# Designing a minibinder against IscX

A tryptophan set in a helix, with a phenylalanine, a leucine and several charged residues nearby, marks the binding site on the Fe-S assembly protein IscX from Alphaproteobacteria. The binder is a helical miniprotein of 80 residues. All structures and outcomes described here are computed predictions, and none comes from an experiment.

Target sequence: MGLRWTDIHDIAIELEDAHPDVDIMHVRFTDLWKWVQALDDFDDDPEKSNEKVLEAIQMAWLDERD

Starting binder: MSEEERRRIRERTEAYEEDLFRKISRARAVGDEQAEELNREFFRIAKIEDDEEKLARLKAFAAENEAVFEEAMAQWRAQQ

A model of the two together, with the target as the first chain:
């Protein structure tokens, strides 16, 4: 079973691997949405994304960068 | 079309997408009865690869649902 929108920490790890130079603080959520879906092991319904989930992913990504 | 014009169209398209995504997310959060259908239609538009076509569809979508979004944003703001 692949990553779902609620797999916040694992998504953050993979985003940092894929996008090490992105300005996480100012990311557009529609860019973040696209990048999560582009992760090889992501397997969830794109329509289940929302602002709250993407905020959680952004916060976890900031934490992972360090 | 010049590279600058293509870039401007893409930036406008992305701005519309970002605004609508946020509005739809907030309409869903307040339980708006149309929000799930709006979410489905938004994602159909989001799959369009041609930025000019996508921009036109996003503008039409925003205009068609302006009253729904205004009501939903007011409800969302009142709950914060």
């Amino acid at each position: 079973m692949g990553l779902r929108w609620t797999d916040i920490h694992d998504i953050a790890i993979e985003l940092e691997d894929a996008h090490p130079d992105v300005d996480i603080m100012h990311v557009r959520f529609t860019d973040l949405w696209k990048w999560v879906q582009a992760l090889d092991d992501f397997d969830d319904d794109p329509e289940k994304s929302n602002e709250k989930v993407l905020e959680a992913i952004q916060m976890a990504w900031l934490d992972e960068r360090d | 079309m010049s590279e600058e014009e293509r870039r401007r169209i893409r930036e406008r398209t992305e701005a519309y997408e970002e605004d609508l995504f946020r509005k739809i997310s907030r309409a869903r959060a307040v339980g708006d009865e149309q929000a799930e259908e709006l979410n489905r239609e938004f994602f159909r538009i989001a799959k369009i690869e041609d930025d000019e076509e996508k921009l036109a569809r996003l503008k039409a979508f925003a205009a068609e649902n302006e009253a729904v979004f205004e009501e939903a944003m007011a409800q969302w703001r009142a709950q914060q």

In the starting model, binder F21 on helix 1 lies against target F29, T30, N50 and L54, while binder F43 on helix 2 meets the target's tryptophan, W33. Each candidate is made from the current lead, the best design so far, and compared with it. Both chains have an R28, so note which one is meant.

1. What do the binder mutations A15→E, E18→S and R28→Y do together? Predicted binding is weaker, and the starting design remains the current lead. On helix 1, A15 has no lasting contact, E18 hydrogen-bonds to target F29 and T30, and binder R28 bonds to the backbone of target E47 and S49. The candidate cannot be placed reliably, so the loss of those bonds is only a plausible cause.

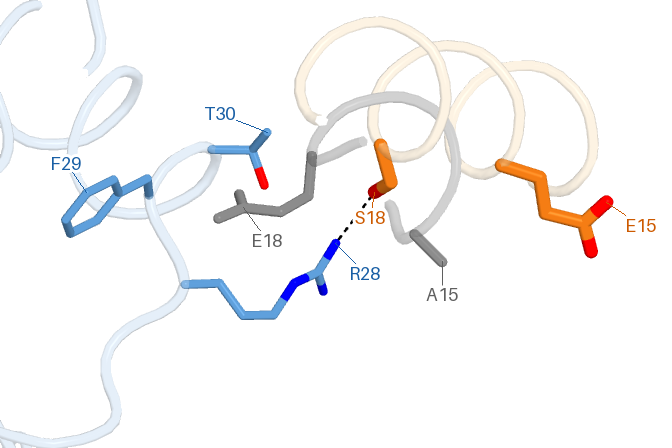
E18→S and A15→E near target R28, F29 and T30, with old side chains in gray, new ones in orange and target residues in blue. Dashes in these pictures mark polar contacts in a single prediction; the description keeps to bonds found in a majority of the models.

2. How does binder R28→M fare alone? It ranks worse and is dropped. Methionine is long and flexible like arginine, but its side chain cannot donate hydrogen bonds to the backbone of target E47 and S49. Its own placement is uncertain, though the result suggests that those bonds support the starting arrangement.

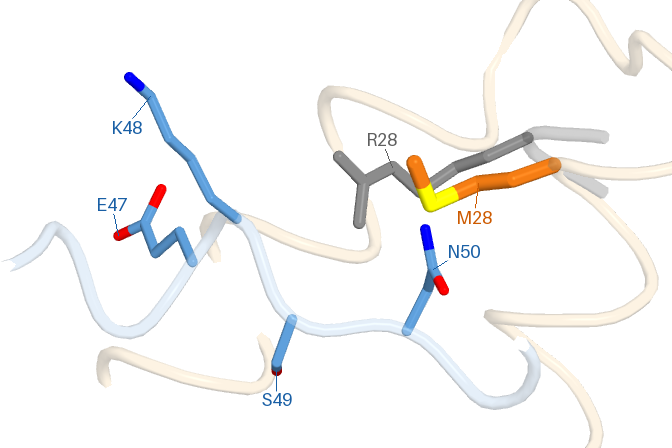
Binder R28→M beside target E47, K48, S49 and N50.

3. What follows from F21→L with F43→N? The pair is predicted to be very damaging, and no dependable complex emerges. In the current lead, these rings cover target F29, L54 and W33. A smaller leucine and a polar asparagine probably cover that nonpolar surface less well, although their effects cannot be separated.

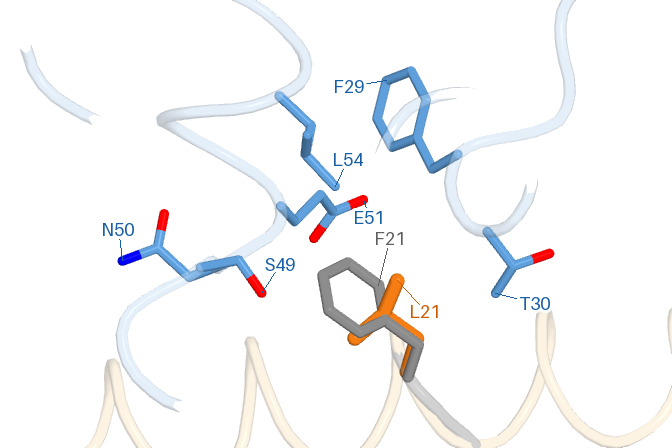
F21→L, overlaid on the current lead's pose, among target F29, T30, N50 and L54.

4. Where do E14→Y, E18→V and N39→K leave the design? It ranks far worse. The current lead has a salt bridge from E14 to target R28, hydrogen bonds from E18 to target F29 and T30, and a bond from N39 on helix 2 to the backbone of target E47. The new contacts are unresolved, but removing acids near the target's arginine may be part of the cost.

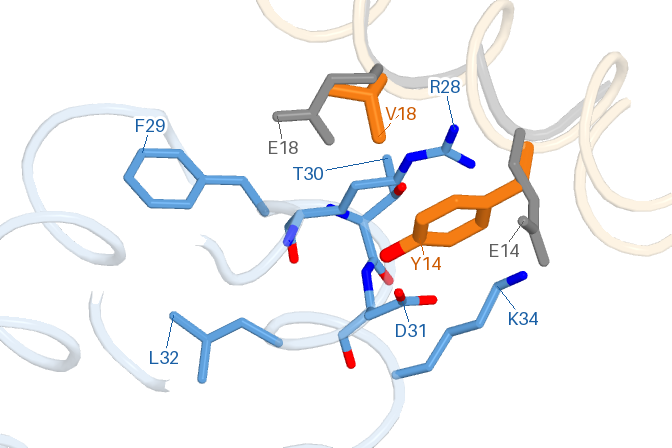
E18→V and E14→Y, superimposed on the current lead's pose, near target R28, F29 and T30.

5. What is the effect of A15→L, E18→I and F43→A? They are expected to hurt greatly, and the binder's position becomes uncertain. Isoleucine cannot make the side-chain hydrogen bonds of E18, and alanine lacks the ring that meets target W33. Either loss could matter, while the leucine replaces a residue with no regular partner on the target.

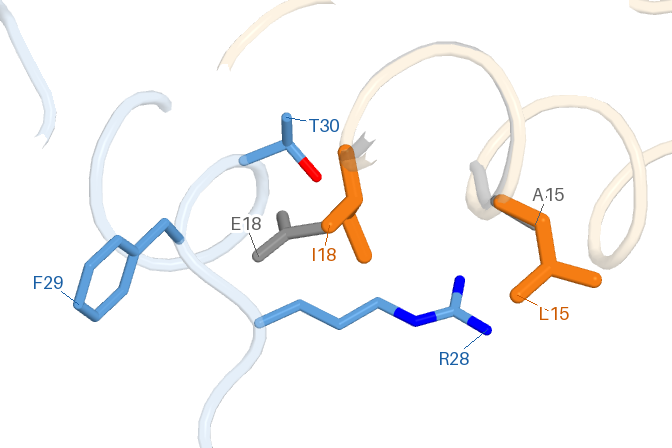
E18→I and A15→L, laid onto the current lead's pose, beside target R28, F29 and T30.

6. How does a candidate with R26→K, N39→Y and K54→E compare? Its predicted binding is weaker, with no well-defined complex. Binder K54 on helix 3 sits near target K34, so reversing its charge could relieve repulsion. Any such benefit may be outweighed by disturbing the R26 salt bridge to target E51 or the N39 hydrogen bond to target E47.

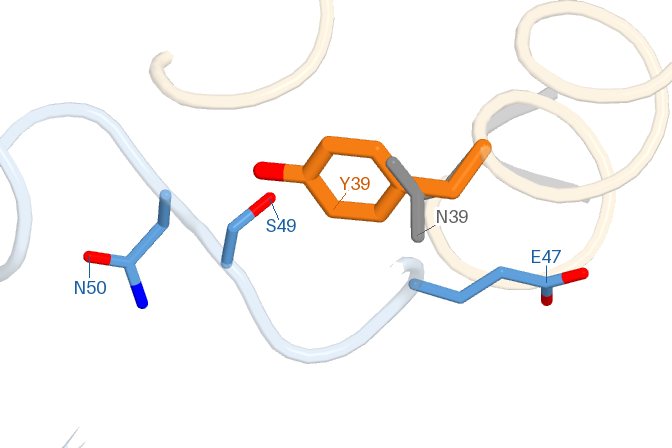
N39→Y, overlaid on the current lead's pose, near target E47, S49 and N50.

7. What happens with E18→H, F21→R and R22→S? The set is predicted to weaken binding sharply. It alters the hydrogen-bonding partner of target T30, puts a charge where F21 meets target F29 and L54, and removes the arginine paired with target E51. Each is a plausible liability, but the model is too uncertain to show the new contacts.

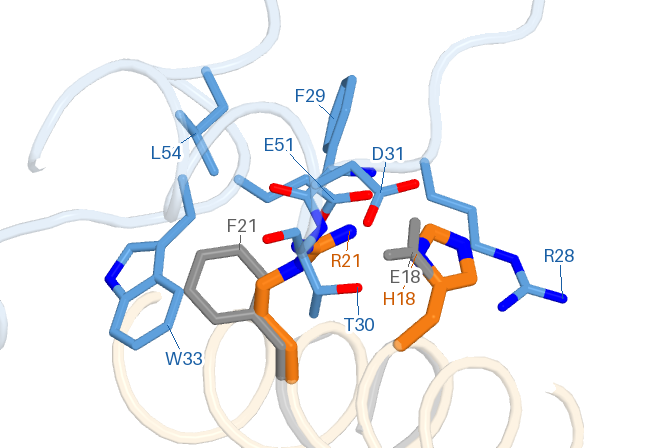
F21→R and E18→H, superimposed on the current lead's pose, near target R28, F29, T30 and L54.

8. What does A29→D do on helix 1? It is predicted to be tolerated, ranking about level with the current lead, and is not carried forward. The alanine has no lasting contact, whereas the aspartate rests against target K52 and forms a salt bridge. That attraction may only just repay the cost of drawing both charges away from water.

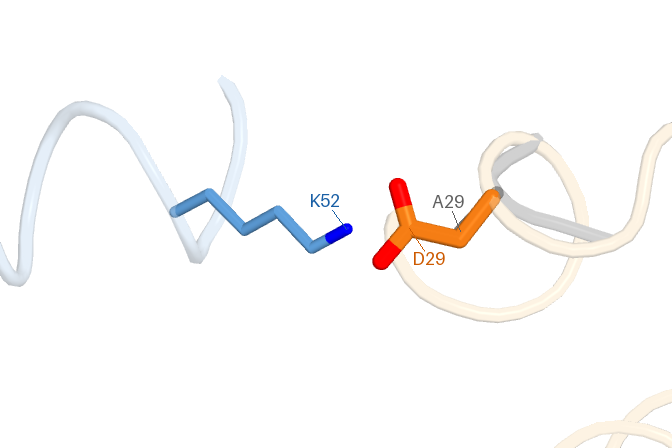
A29→D next to target K52.

9. How do E14→Y, E18→D and F43→Y fare as a group? They rank worse, and their contacts cannot be assigned. Tyrosine at 14 gives up the charge that pairs with target R28, aspartate shortens the reach toward target T30, and tyrosine at 43 adds a hydroxyl to the ring beside target W33. Any of these could be responsible.

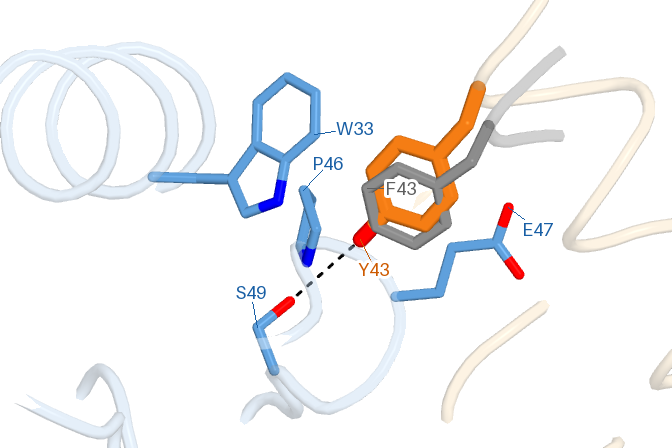
F43→Y beside target W33, P46, E47 and S49.

10. What comes of F21→M, K47→A and A74→R? Predicted binding is much stronger, and this candidate becomes the current lead. M21 keeps the phenylalanine's contacts with target F29 and L54 but meets E51 in place of T30 and N50. Binder A47 grazes target W33, where the lysine had no stable contact, and position 74 on helix 3 stays unengaged. The binder also shifts: E17 hydrogen-bonds to target T30, S25 gains a bond to target E51, and E18 trades its packing on target R28 and its hold on target F29 for a salt bridge to that arginine. A flexible methionine and a small alanine may let the helices settle better, but no mutation is tested alone.

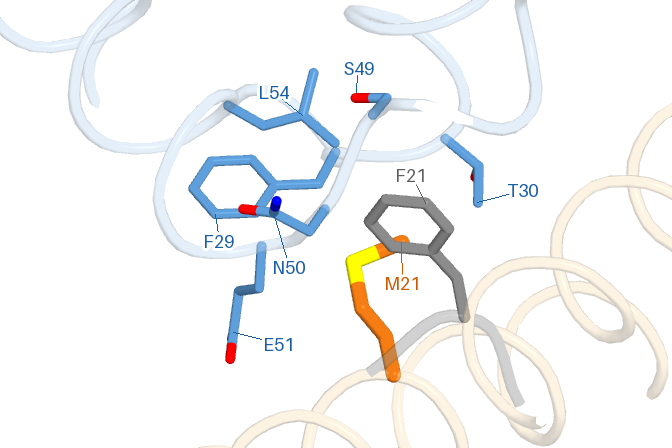
F21→M among target F29, T30, N50, E51 and L54.

11. What do E17→S, E18→D and F43→L do to this design? They are expected to hurt badly, leaving the binder without a reliable placement. In the current lead, E17 bonds to target T30, E18 pairs with target R28, and F43 nestles among target W33, S49, N50 and L54. Every replacement is smaller, so lost reach or filling is a reasonable guess.

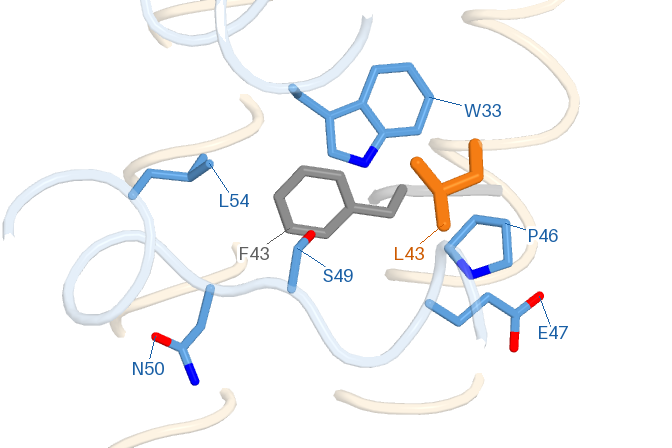
F43→L among target W33, S49, N50 and L54.

12. How do binder R28→K, F42→Y and R44→K turn out? The candidate ranks far worse, and its geometry is unresolved. Binder R28 now hydrogen-bonds to target N50, F42 brushes target T30, and R44 on helix 2 forms a salt bridge with target E47. Lysine keeps the charge but lacks arginine's flat, branched tip, which may matter here, as may the added hydroxyl at 42.

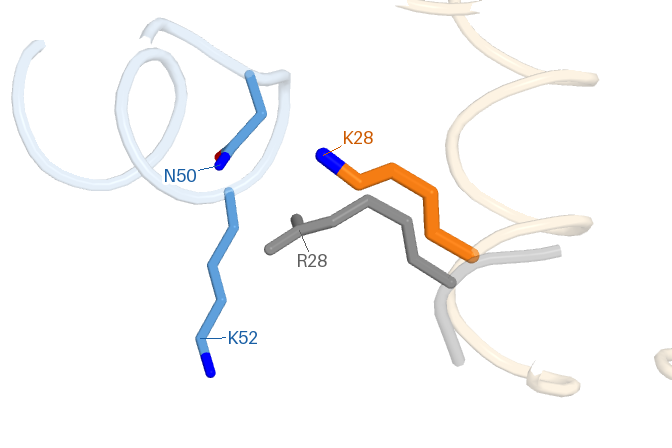
Binder R28→K near target N50 and K52.

13. What does A29→D do in the design that carries M21? It is predicted to strengthen binding and joins the current lead. As in candidate 8, an unengaged alanine becomes an aspartate paired with target K52. The binder's shift may have made that salt bridge more valuable, so a mutation's worth can depend on the design that receives it.

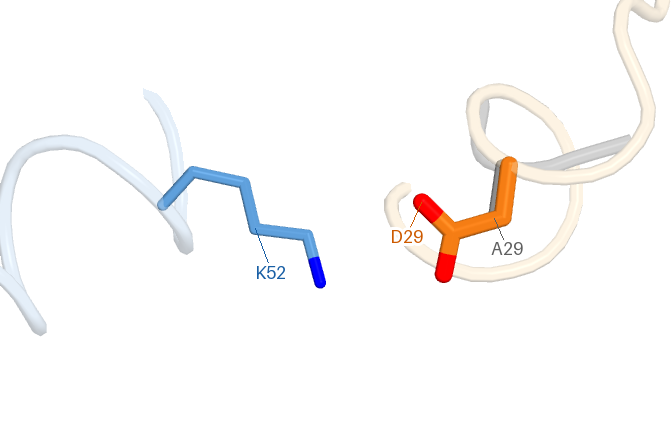
A29→D with target K52.

14. What results from R40→K, R44→A and A47→M on helix 2? Predicted binding is much weaker. Both arginines lie against target E47, whereas K40 hardly reaches it and A44 loses the contact along with its salt bridge. M47 gains contact with target W33 and P46. Either that gain fails to repay the looser hold on target E47, or the extra bulk is itself unfavorable.

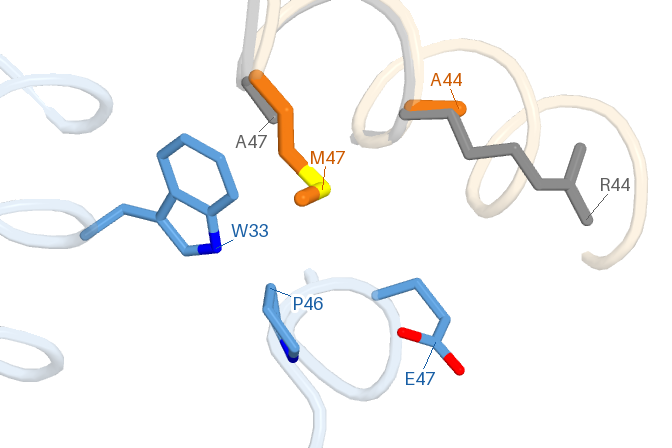
A47→M and R44→A near target W33, P46 and E47.

15. How does D29→I combine with F43→M? The pair is predicted to be highly damaging, with no trustworthy model of the complex. Isoleucine cannot form the salt bridge to target K52, and methionine lacks the flat ring that fits among target W33, N50 and L54. Both losses may contribute.

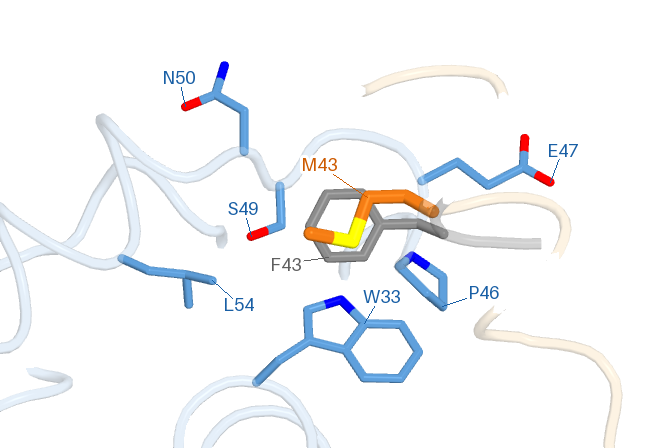
F43→M among target W33, E47, S49, N50 and L54.

16. Where do E18→D and K59→E leave the design? It ranks better and becomes the current lead. By this stage E18 has no persistent contact, while the shorter D18 forms a salt bridge with target R28. That arginine also gains a salt bridge from binder E17 and a hydrogen bond from the backbone of binder E14. Position 59 on helix 3 has no steady partner before or after, so D18 is the likelier contributor, though it is not isolated.

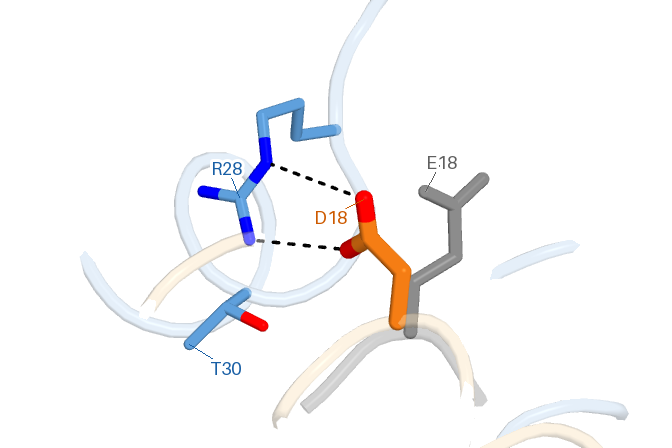
E18→D beside target R28 and T30.

17. What happens with E17→K, F43→L and K54→Y? They are predicted to weaken binding greatly, and the new contacts are uncertain. Lysine puts a positive charge where E17 pairs with target R28, and leucine removes the ring against target W33. These changes probably outweigh any relief from removing the positive charge near target K34.

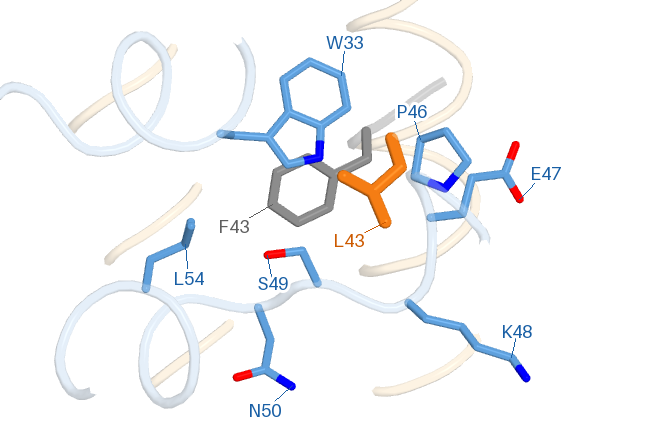
F43→L, laid onto the current lead's pose, near target W33, E47, S49 and N50.

18. What is the effect of E17→V alone? The candidate ranks far worse and cannot be positioned with confidence. E17 pairs with target R28 and lies against target T30, while valine is short, uncharged and less suited to a helix. This single mutation shows that the prediction depends on the glutamate, plausibly through both charge and reach.

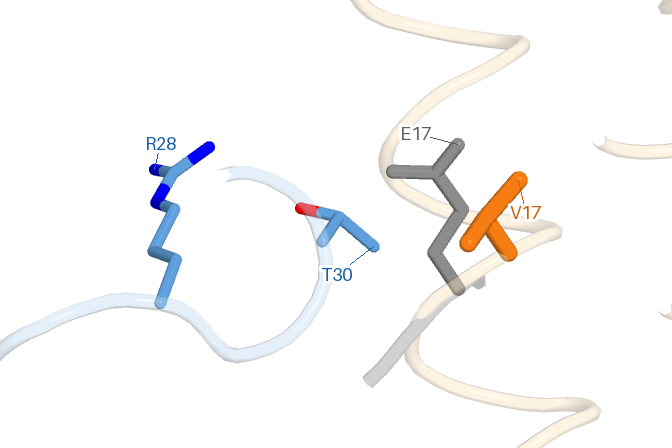
E17→V beside target R28 and T30.

19. How do E17→D, R44→V and A47→I fare? They are expected to hurt severely, and no clear arrangement emerges. Aspartate keeps the charge facing target R28 but shortens its reach, valine cannot pair with target E47, and isoleucine adds bulk beside target W33. With all three changed, it remains open whether aspartate could serve at 17.

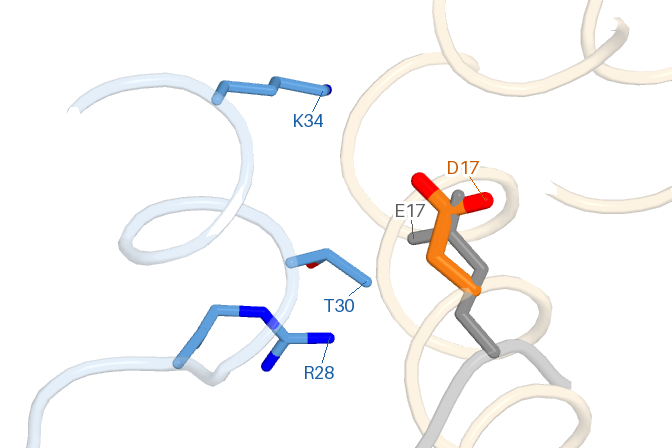
E17→D near target R28, T30 and K34.

The best design overall is candidate 16, which ranks far better than the start and has a confidently predicted interface. It carries E18→D, F21→M, A29→D, K47→A, K59→E and A74→R.

Final binder: MSEEERRRIRERTEAYEDDLMRKISRARDVGDEQAEELNREFFRIAAIEDDEEKLARLEAFAAENEAVFEEAMRQWRAQQ

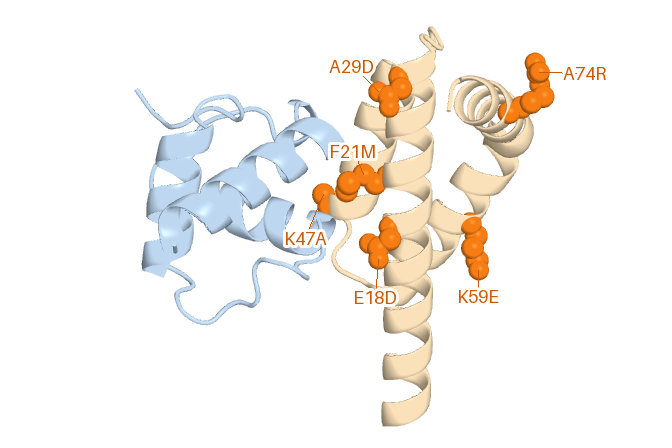
The final complex, with the target in pale blue, the binder in pale orange and side chains that differ from the start as orange spheres.

On helix 1, the predictions favor acids facing the target's positive charges. Binder E14, E17 and D18 gather around target R28, and binder D29 pairs with target K52. Single mutations support E17 and, in the shifted arrangement, D29. Between these sites, binder M21 lies against target F29 and L54, suggesting a preference for a flexible nonpolar side chain, and binder S25 hydrogen-bonds to target E51.

On helix 2, the predictions favor phenylalanine at 43 against target W33, with small alanines at 46 and 47. Binder N39 bonds to the backbone of target S49, and arginines at 40 and 44 engage target E47. Every candidate that replaces F43 ranks worse, although each also carries other mutations. Binder K54 remains near the like charge of target K34, and its replacement is never tested alone.

The changes to avoid, by these predictions, are removing the acid at 17 and, less certainly, replacing F43 or R44, putting a charge at 21 or enlarging A47. Binder R28 also deserves caution, since every candidate that replaces it ranks worse, even though it is not among the final contacts.